Student: The target is a VapB-type antitoxin from Moraxellaceae, or possibly one domain of it: MAKVYKIRDDEVDSIKEALMKFVIEKKVLMKESDVIHALIKYHLKNLKAEEVIKYREEVLDKID

The starting binder is a nanobody: QVQLQESGGGLVQAGGSLRLSCTTSGLTVKPLGMSWFRQAPGEEREFVGAIFFSLRETDYADSVKGRFTISRDNAKNTFYLQMNSLKTEDTAVYYCAAFIWNYATGRPYIGYWGQGTQVTVSS

Computed backbone of the complex, before any changes:
Amino acid sequence: MAKVYKIRDDEVDSIKEALMKFVIEKKVLMKESDVIHALIKYHLKNLKAEEVIKYREEVLDKID
Amino acid sequence: QVQLQESGGGLVQAGGSLRLSCTTSGLTVKPLGMSWFRQAPGEEREFVGAIFFSLRETDYADSVKGRFTISRDNAKNTFYLQMNSLKTEDTAVYYCAAFIWNYATGRPYIGYWGQGTQVTVSS
């Protein structure tokens, strides 16, 4: 069953900008969702818990 | 009226430097970024470099990497292309362009182009 997550507006802007960068480089039509899926497919395995904690502290102003 | 206006082009000897400026006015939408393209006679317009505002990144074509630098001055609505170690193959008309998001199609596009400024690099 598919699940829906909210993405922060500034993160959506970054995804749009990355999409433009990749379209310039490859001249291939891509969707915002393609970028998200590729990040999960190829890069999630490299994400460290320390980075998630850092994101929570620096972006979300949370103390763990 | 949206305007992108380039300036700073001219004649320069190989090995020299030039700084191009692109002044923006009348933008009603927030661009994703700004870019420089160039076109030599008989060639297709080619990407030179871009600045992406939310990513806070710059990106460059391999042919200019290490020699060209893009910067911006938000207070003046001005974007710069610093060109160092110029070569005769850098001779072209240089255009600035704005990347815009099309919400109807869900795609980015180049929404605005400047008129171009000539850069001529002599040996």

Where do they meet?

Tutor: The site is mostly helical, running from target Asp10 to Glu25, with loop residues Leu29 to Lys31 and then Glu32. It mixes hydrophobic side chains, such as Leu19, Met20 and Ile24, with charged ones, such as Lys16, Glu17 and Lys21. All three binder CDRs reach it, as does framework Phe47. Numbering is sequential along each chain, with no antibody scheme. Every structure and binding change here is a computed prediction, with nothing measured in the lab.

Student: Each step mutates the binder and is compared with the parent, the best design so far. What happens with Phe52 to Ala? That CDR2 ring rests against target Glu17, Met20 and Lys21.

Tutor: Predicted binding is weaker, and the complex cannot be placed reliably. A methyl group probably leaves bare much of the surface the ring covers.

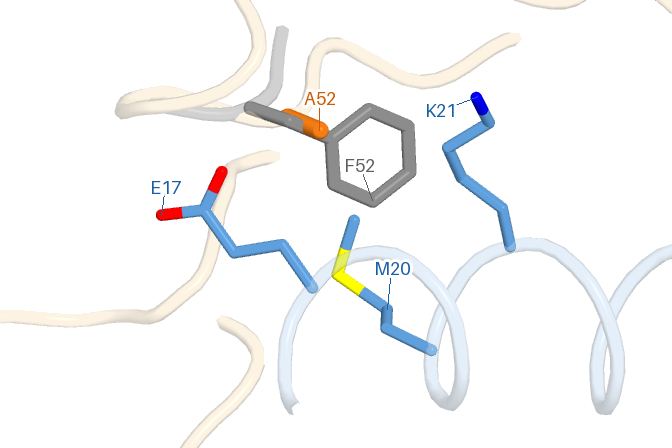
Phe52 to Ala near target Glu17, Met20 and Lys21, with the old side chain gray, the new one orange and target residues blue. Only one of the repeated predictions is pictured each time, with dashes for its possible hydrogen bonds; the description keeps to bonds found in a majority of the models.

Student: In CDR3, Trp101 touches target Lys16, Leu19 and Glu32, while Pro108 touches Leu19 and Met20. What about Trp101 to Gln with Pro108 to Phe?

Tutor: Computed binding goes down sharply, with no dependable structure. Losing the broad indole or the rigid proline could each matter, and this step cannot separate them.

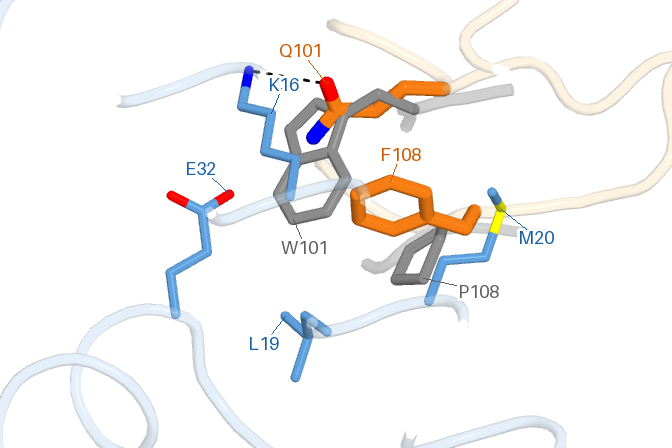
Trp101 to Gln and Pro108 to Phe beside target Lys16, Leu19, Met20 and Glu32.

Student: Binder Leu55 lies against target Ser14, Glu17 and Ala18, and its backbone hydrogen-bonds to Glu17. How does Leu55 to Ile fare?

Tutor: It underperforms in silico, and its placement is uncertain. Isoleucine has the same atoms but branches at the beta carbon, which may crowd that hydrogen-bonding backbone.

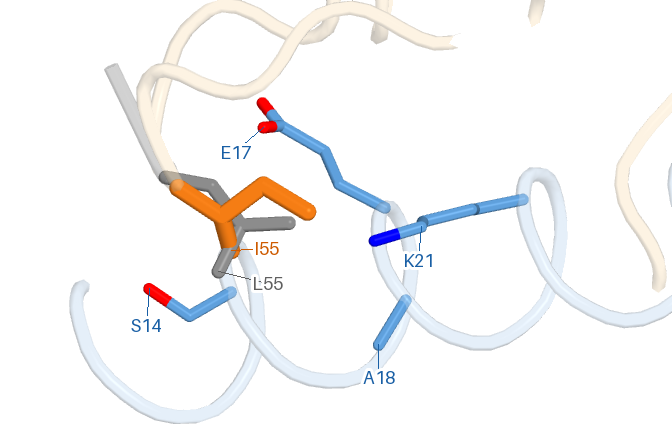
Leu55 to Ile beside target Ser14, Glu17, Ala18 and Lys21.

Student: Neighboring Ser54 touches target Asp13 and Ser14 and also makes a backbone hydrogen bond to Glu17. Suppose Ser54 to Ala comes with Leu55 to Asp?

Tutor: The pair is predicted to be strongly deleterious, and the contacts are unresolved. Aspartate near the target's Glu17 could be repelled, though the missing serine hydroxyl may contribute too.

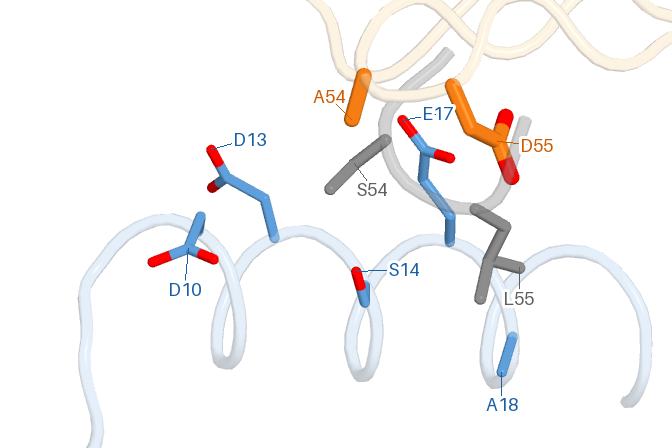
Ser54 to Ala and Leu55 to Asp near target Asp13, Ser14, Glu17 and Ala18.

Student: Binder Asp59 sits close to a like charge, target Glu25. What about Asp59 to Gln, plus Pro108 to Tyr over Leu19 and Met20?

Tutor: That is predicted to be neutral, so the parent stays. Gln59 only grazes target Lys21, Ile24 and Glu25. Tyr108 keeps Met20 and trades Leu19 for Val23, while binder Leu32 gains Met20. Relieving the repulsion brings no net benefit in this pairing, but position 108 can apparently accommodate an aromatic ring.

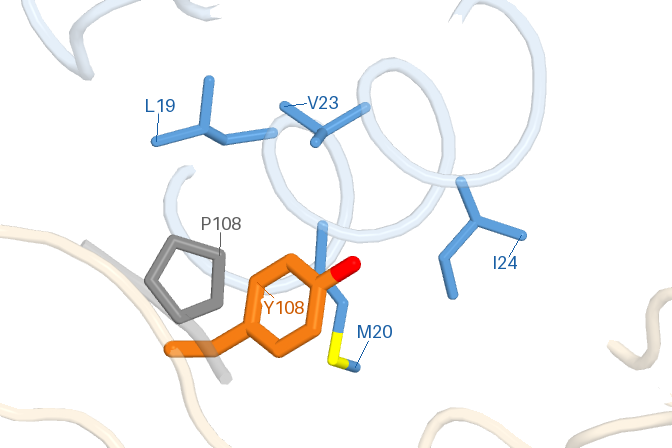
Pro108 to Tyr beside target Leu19, Met20, Val23 and Ile24.

Student: And Ser54 to Gly alone, where the serine meets target Asp13, Ser14 and Glu17?

Tutor: Predicted binding is much weaker, with no trustworthy arrangement of the chains. Glycine can still make backbone hydrogen bonds, but it loses the side-chain contacts and may loosen the turn facing Glu17.

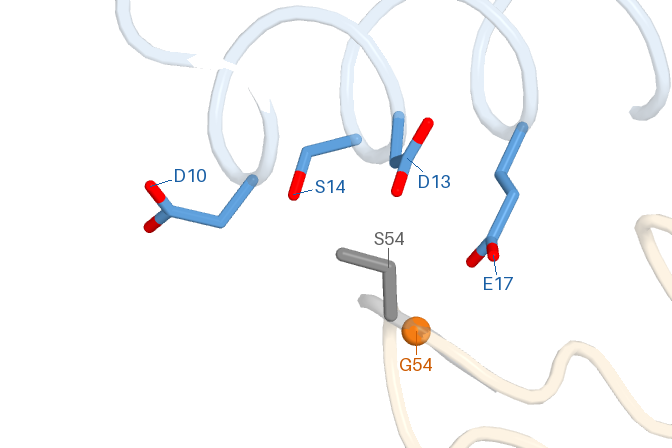
Ser54 to Gly near target Asp10, Asp13, Ser14 and Glu17.

Student: What does Leu55 to Val do at the patch formed by target Ser14, Glu17 and Ala18?

Tutor: Computed binding goes down, and the docking is again unsure. Valine is shorter than leucine and shares isoleucine's beta branch, so both reach and shape may count.

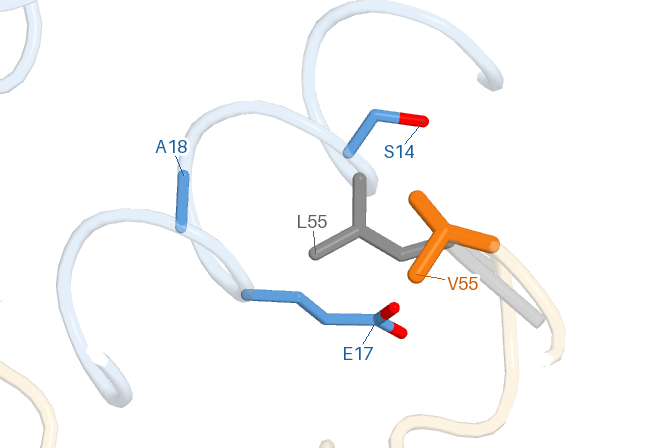
Leu55 to Val beside target Ser14, Glu17 and Ala18.

Student: The next step pairs Leu55 to Pro, on that same patch, with Phe99 to Gly. Phe99, in CDR3, covers target Met20 and Ile24.

Tutor: This underperforms badly in silico and yields no clear binding mode. Proline has no backbone NH to offer Glu17, and glycine removes a hydrophobic contact. Either could be responsible.

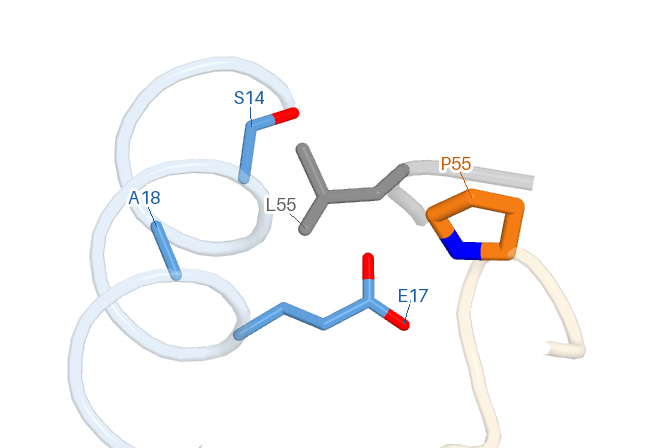
Leu55 to Pro beside target Ser14, Glu17 and Ala18.

Student: Leu32, in CDR1, touches target Lys16 and Glu17. What about Leu32 to Phe together with Phe99 to Asp, facing Met20 and Ile24?

Tutor: Predicted binding is far weaker, and no contacts can be trusted. Burying a carboxylate against hydrophobic residues is usually costly, and the larger ring at 32 might also crowd the helix.

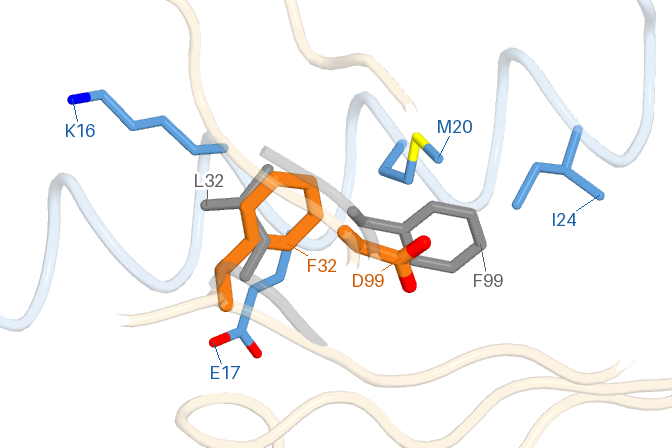
Leu32 to Phe and Phe99 to Asp near target Lys16, Glu17, Met20 and Ile24.

Student: Binder Phe53, like Ser54, makes a backbone hydrogen bond to target Glu17. What if Phe53 to Tyr accompanies Ser54 to Gly?

Tutor: Computed binding drops steeply, leaving the complex ill defined. The glycine does that by itself, so we learn only that tyrosine fails to rescue it.

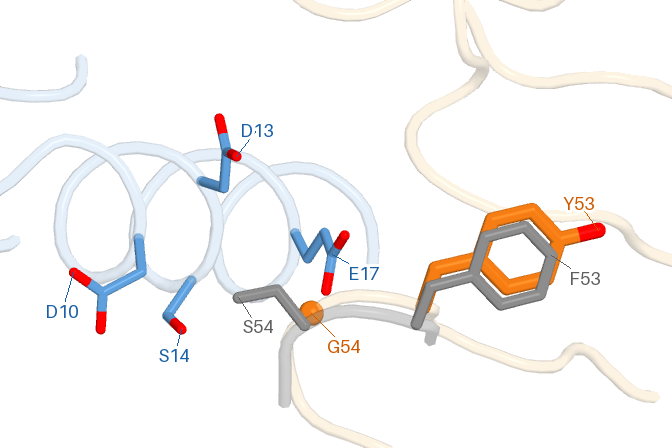
Phe53 to Tyr and Ser54 to Gly near target Asp13, Ser14 and Glu17.

Student: How about Phe52 to Val, in place of the ring over target Glu17, Met20 and Lys21?

Tutor: It is predicted to be highly deleterious, without a settled structure. Hydrophobicity alone seems insufficient, and a broad, flat face may be needed. The contacts don't explain why valine costs more than alanine.

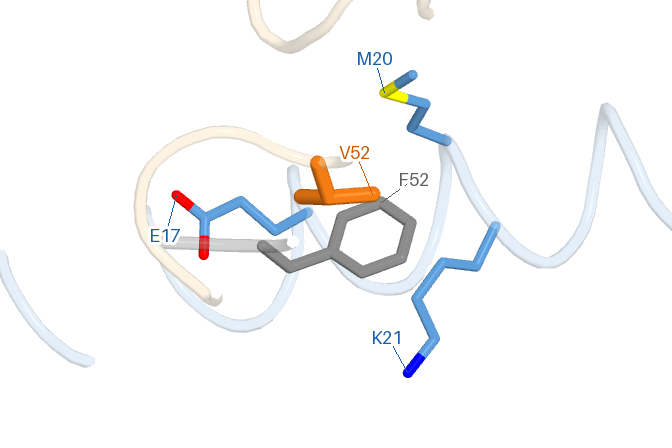
Phe52 to Val beside target Glu17, Met20 and Lys21.

Student: Then comes Phe52 to Arg at that spot, with Ser54 to Glu by target Asp13, Ser14 and Glu17.

Tutor: Together they underperform by a wide margin in silico, and the binder's position is doubtful. Glu54 would bring negative charge to an acidic stretch, while Arg52 would lie near target Lys21. Their shares are unknown.

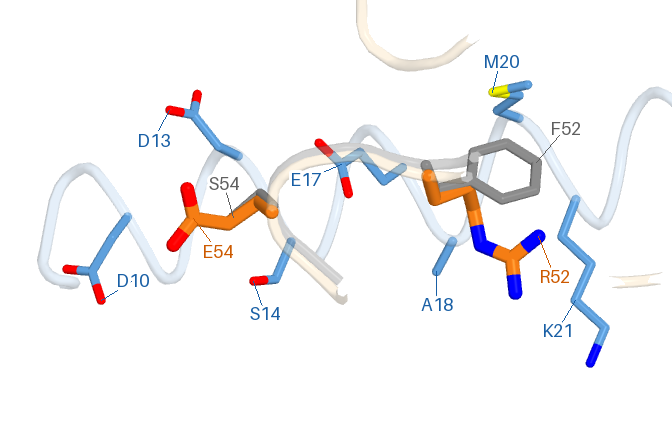
Phe52 to Arg and Ser54 to Glu near target Asp13, Glu17, Met20 and Lys21.

Student: What about Leu55 to Tyr, where leucine meets target Ser14, Glu17 and Ala18?

Tutor: Predicted binding is much weaker, with no credible fit. A rigid ring may be too bulky to sit this close to the helix.

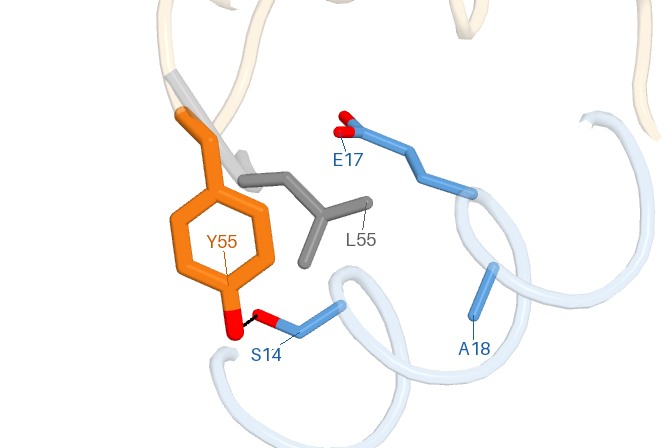
Leu55 to Tyr beside target Ser14, Glu17 and Ala18.

Student: And Leu55 to Met, against those same three residues?

Tutor: It outperforms the parent in silico and is carried forward. Met55 touches the same residues and keeps the backbone hydrogen bond to Glu17, so no new partner explains the gain. Its flexible, unbranched chain plausibly fits where beta-branched and aromatic ones struggle.

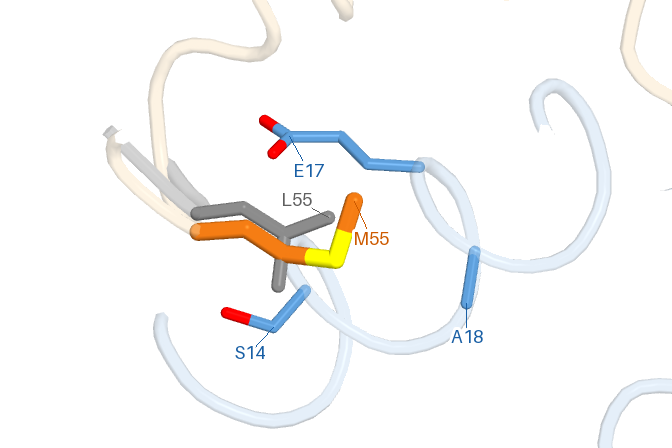
Leu55 to Met beside target Ser14, Glu17 and Ala18.

Student: With Met55 in place, what does Phe52 to Arg do by itself, over target Glu17, Met20 and Lys21?

Tutor: Computed binding goes down a long way, and the geometry is unreliable. Arginine might pair with Glu17, but it probably covers Met20 poorly and repels Lys21. It needs no accompanying Glu54 to do harm.

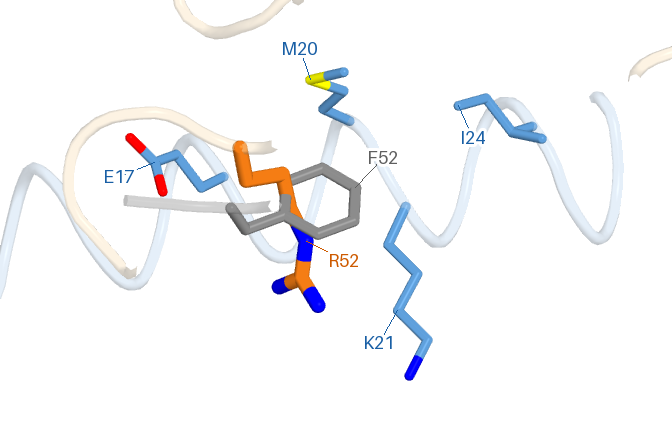
Phe52 to Arg beside target Glu17, Met20, Lys21 and Ile24.

Student: Binder Leu32 touches target Lys16 and Glu17, and Tyr103 hydrogen-bonds to Lys16. What about Leu32 to Ile with Tyr103 to Trp?

Tutor: The combination is predicted to be severely deleterious, and the interface cannot be read. Tryptophan lacks the hydroxyl that likely engages Lys16, and isoleucine reshapes a neighboring contact. Neither is isolated.

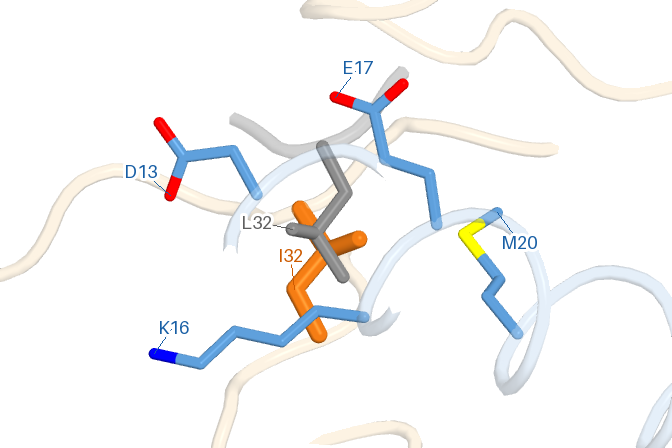
Leu32 to Ile near target Asp13, Lys16, Glu17 and Met20.

Student: What happens with Phe99 to Leu, where the ring covers target Met20 and Ile24?

Tutor: Predicted binding is stronger, and Leu99 joins Met55 in the parent. It touches both residues, and binder Leu32 now reaches Met20 as well. A smaller group that stays hydrophobic may let the loops settle closer, although that added contact also appears in the neutral step with Gln59 and Tyr108.

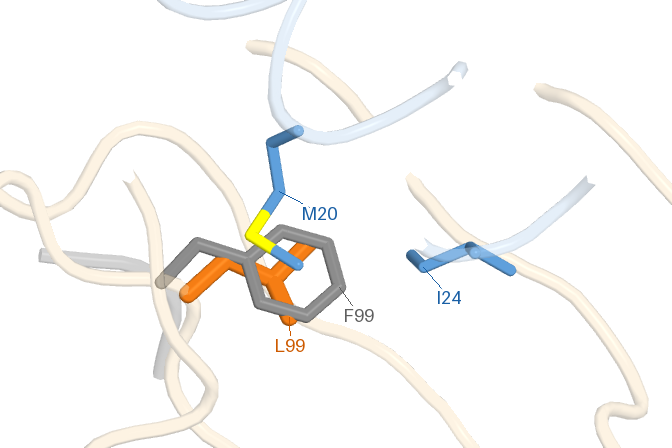
Phe99 to Leu beside target Met20 and Ile24.

Student: Now take Phe52 to Tyr, over target Glu17, Met20 and Lys21, together with Arg107 to Tyr. Arg107 touches target Leu29.

Tutor: The pair is predicted to be beneficial, and both mutations are kept. Tyr52 preserves the ring and its partners, while Tyr107 spreads across Leu29, Met30 and Lys31. The added hydroxyl at 52, wider loop coverage or removal of a positive charge near Lys31 could each help.

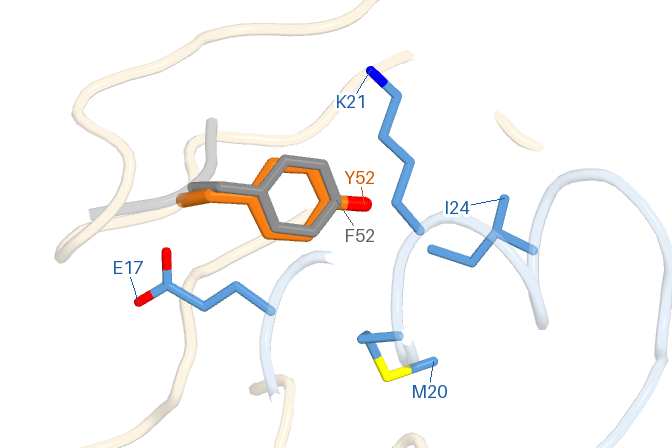
Phe52 to Tyr beside target Glu17, Met20, Lys21 and Ile24.

Student: What about Tyr107 to Gln, replacing that ring on target Leu29, Met30 and Lys31?

Tutor: Computed binding is essentially unchanged, so Tyr107 stays. Gln107 touches Leu29 and hydrogen-bonds to the backbone of Met30, perhaps making up for the lost coverage. A ring seems optional here.

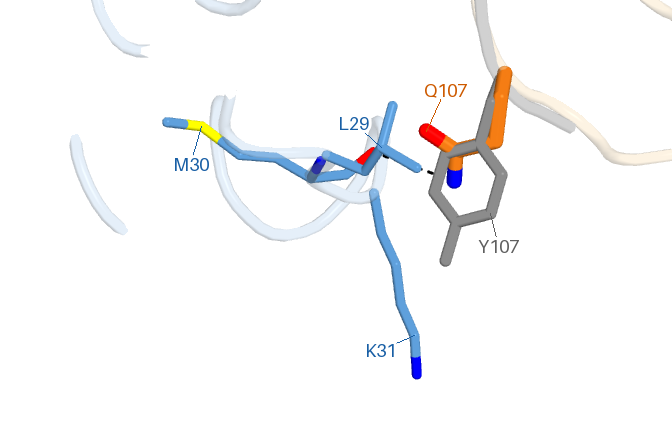
Tyr107 to Gln beside target Leu29, Met30 and Lys31.

Student: Which design is best overall?

Tutor: The one carrying Phe52 to Tyr, Leu55 to Met, Phe99 to Leu and Arg107 to Tyr: QVQLQESGGGLVQAGGSLRLSCTTSGLTVKPLGMSWFRQAPGEEREFVGAIYFSMRETDYADSVKGRFTISRDNAKNTFYLQMNSLKTEDTAVYYCAALIWNYATGYPYIGYWGQGTQVTVSS

Its predicted binding is much stronger than the starting design's, though the modelled interface is only moderately confident.

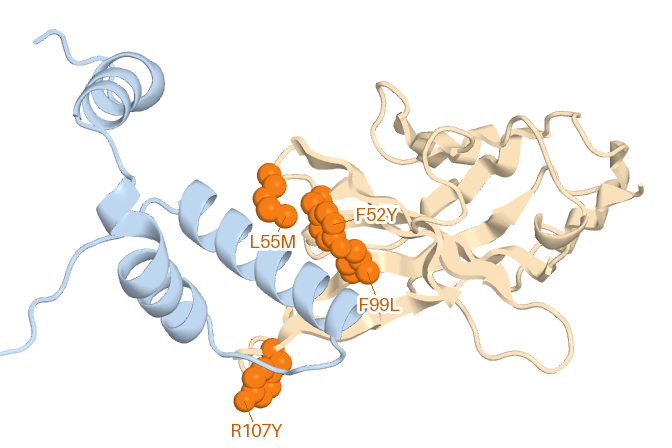
The final complex, with the target pale blue, the binder pale orange and side chains that differ from the start as orange spheres.

Student: So what does this target want from a binder?

Tutor: The predictions favor close coverage of target Met20 and backbone hydrogen bonds from CDR2 to Glu17. On the binder, that means an aromatic ring at 52, serine at 54, flexible methionine at 55 and leucine at 99. Position 107 accepts tyrosine or glutamine against the target's loop.

The final model also retains Leu32, Trp101 and Tyr103 around target Lys16, Pro108 on Leu19 and Met20, Phe47 on Ile24, and a salt bridge from Glu57 to Lys21, though none is tested alone.

The predictions disfavor small or positive side chains at 52, glycine at 54, and beta branches or a bulky ring at 55. Acidic residues at 54, 55 or 99, proline at 55 and glycine at 99 also look risky, but that evidence comes only from paired mutations.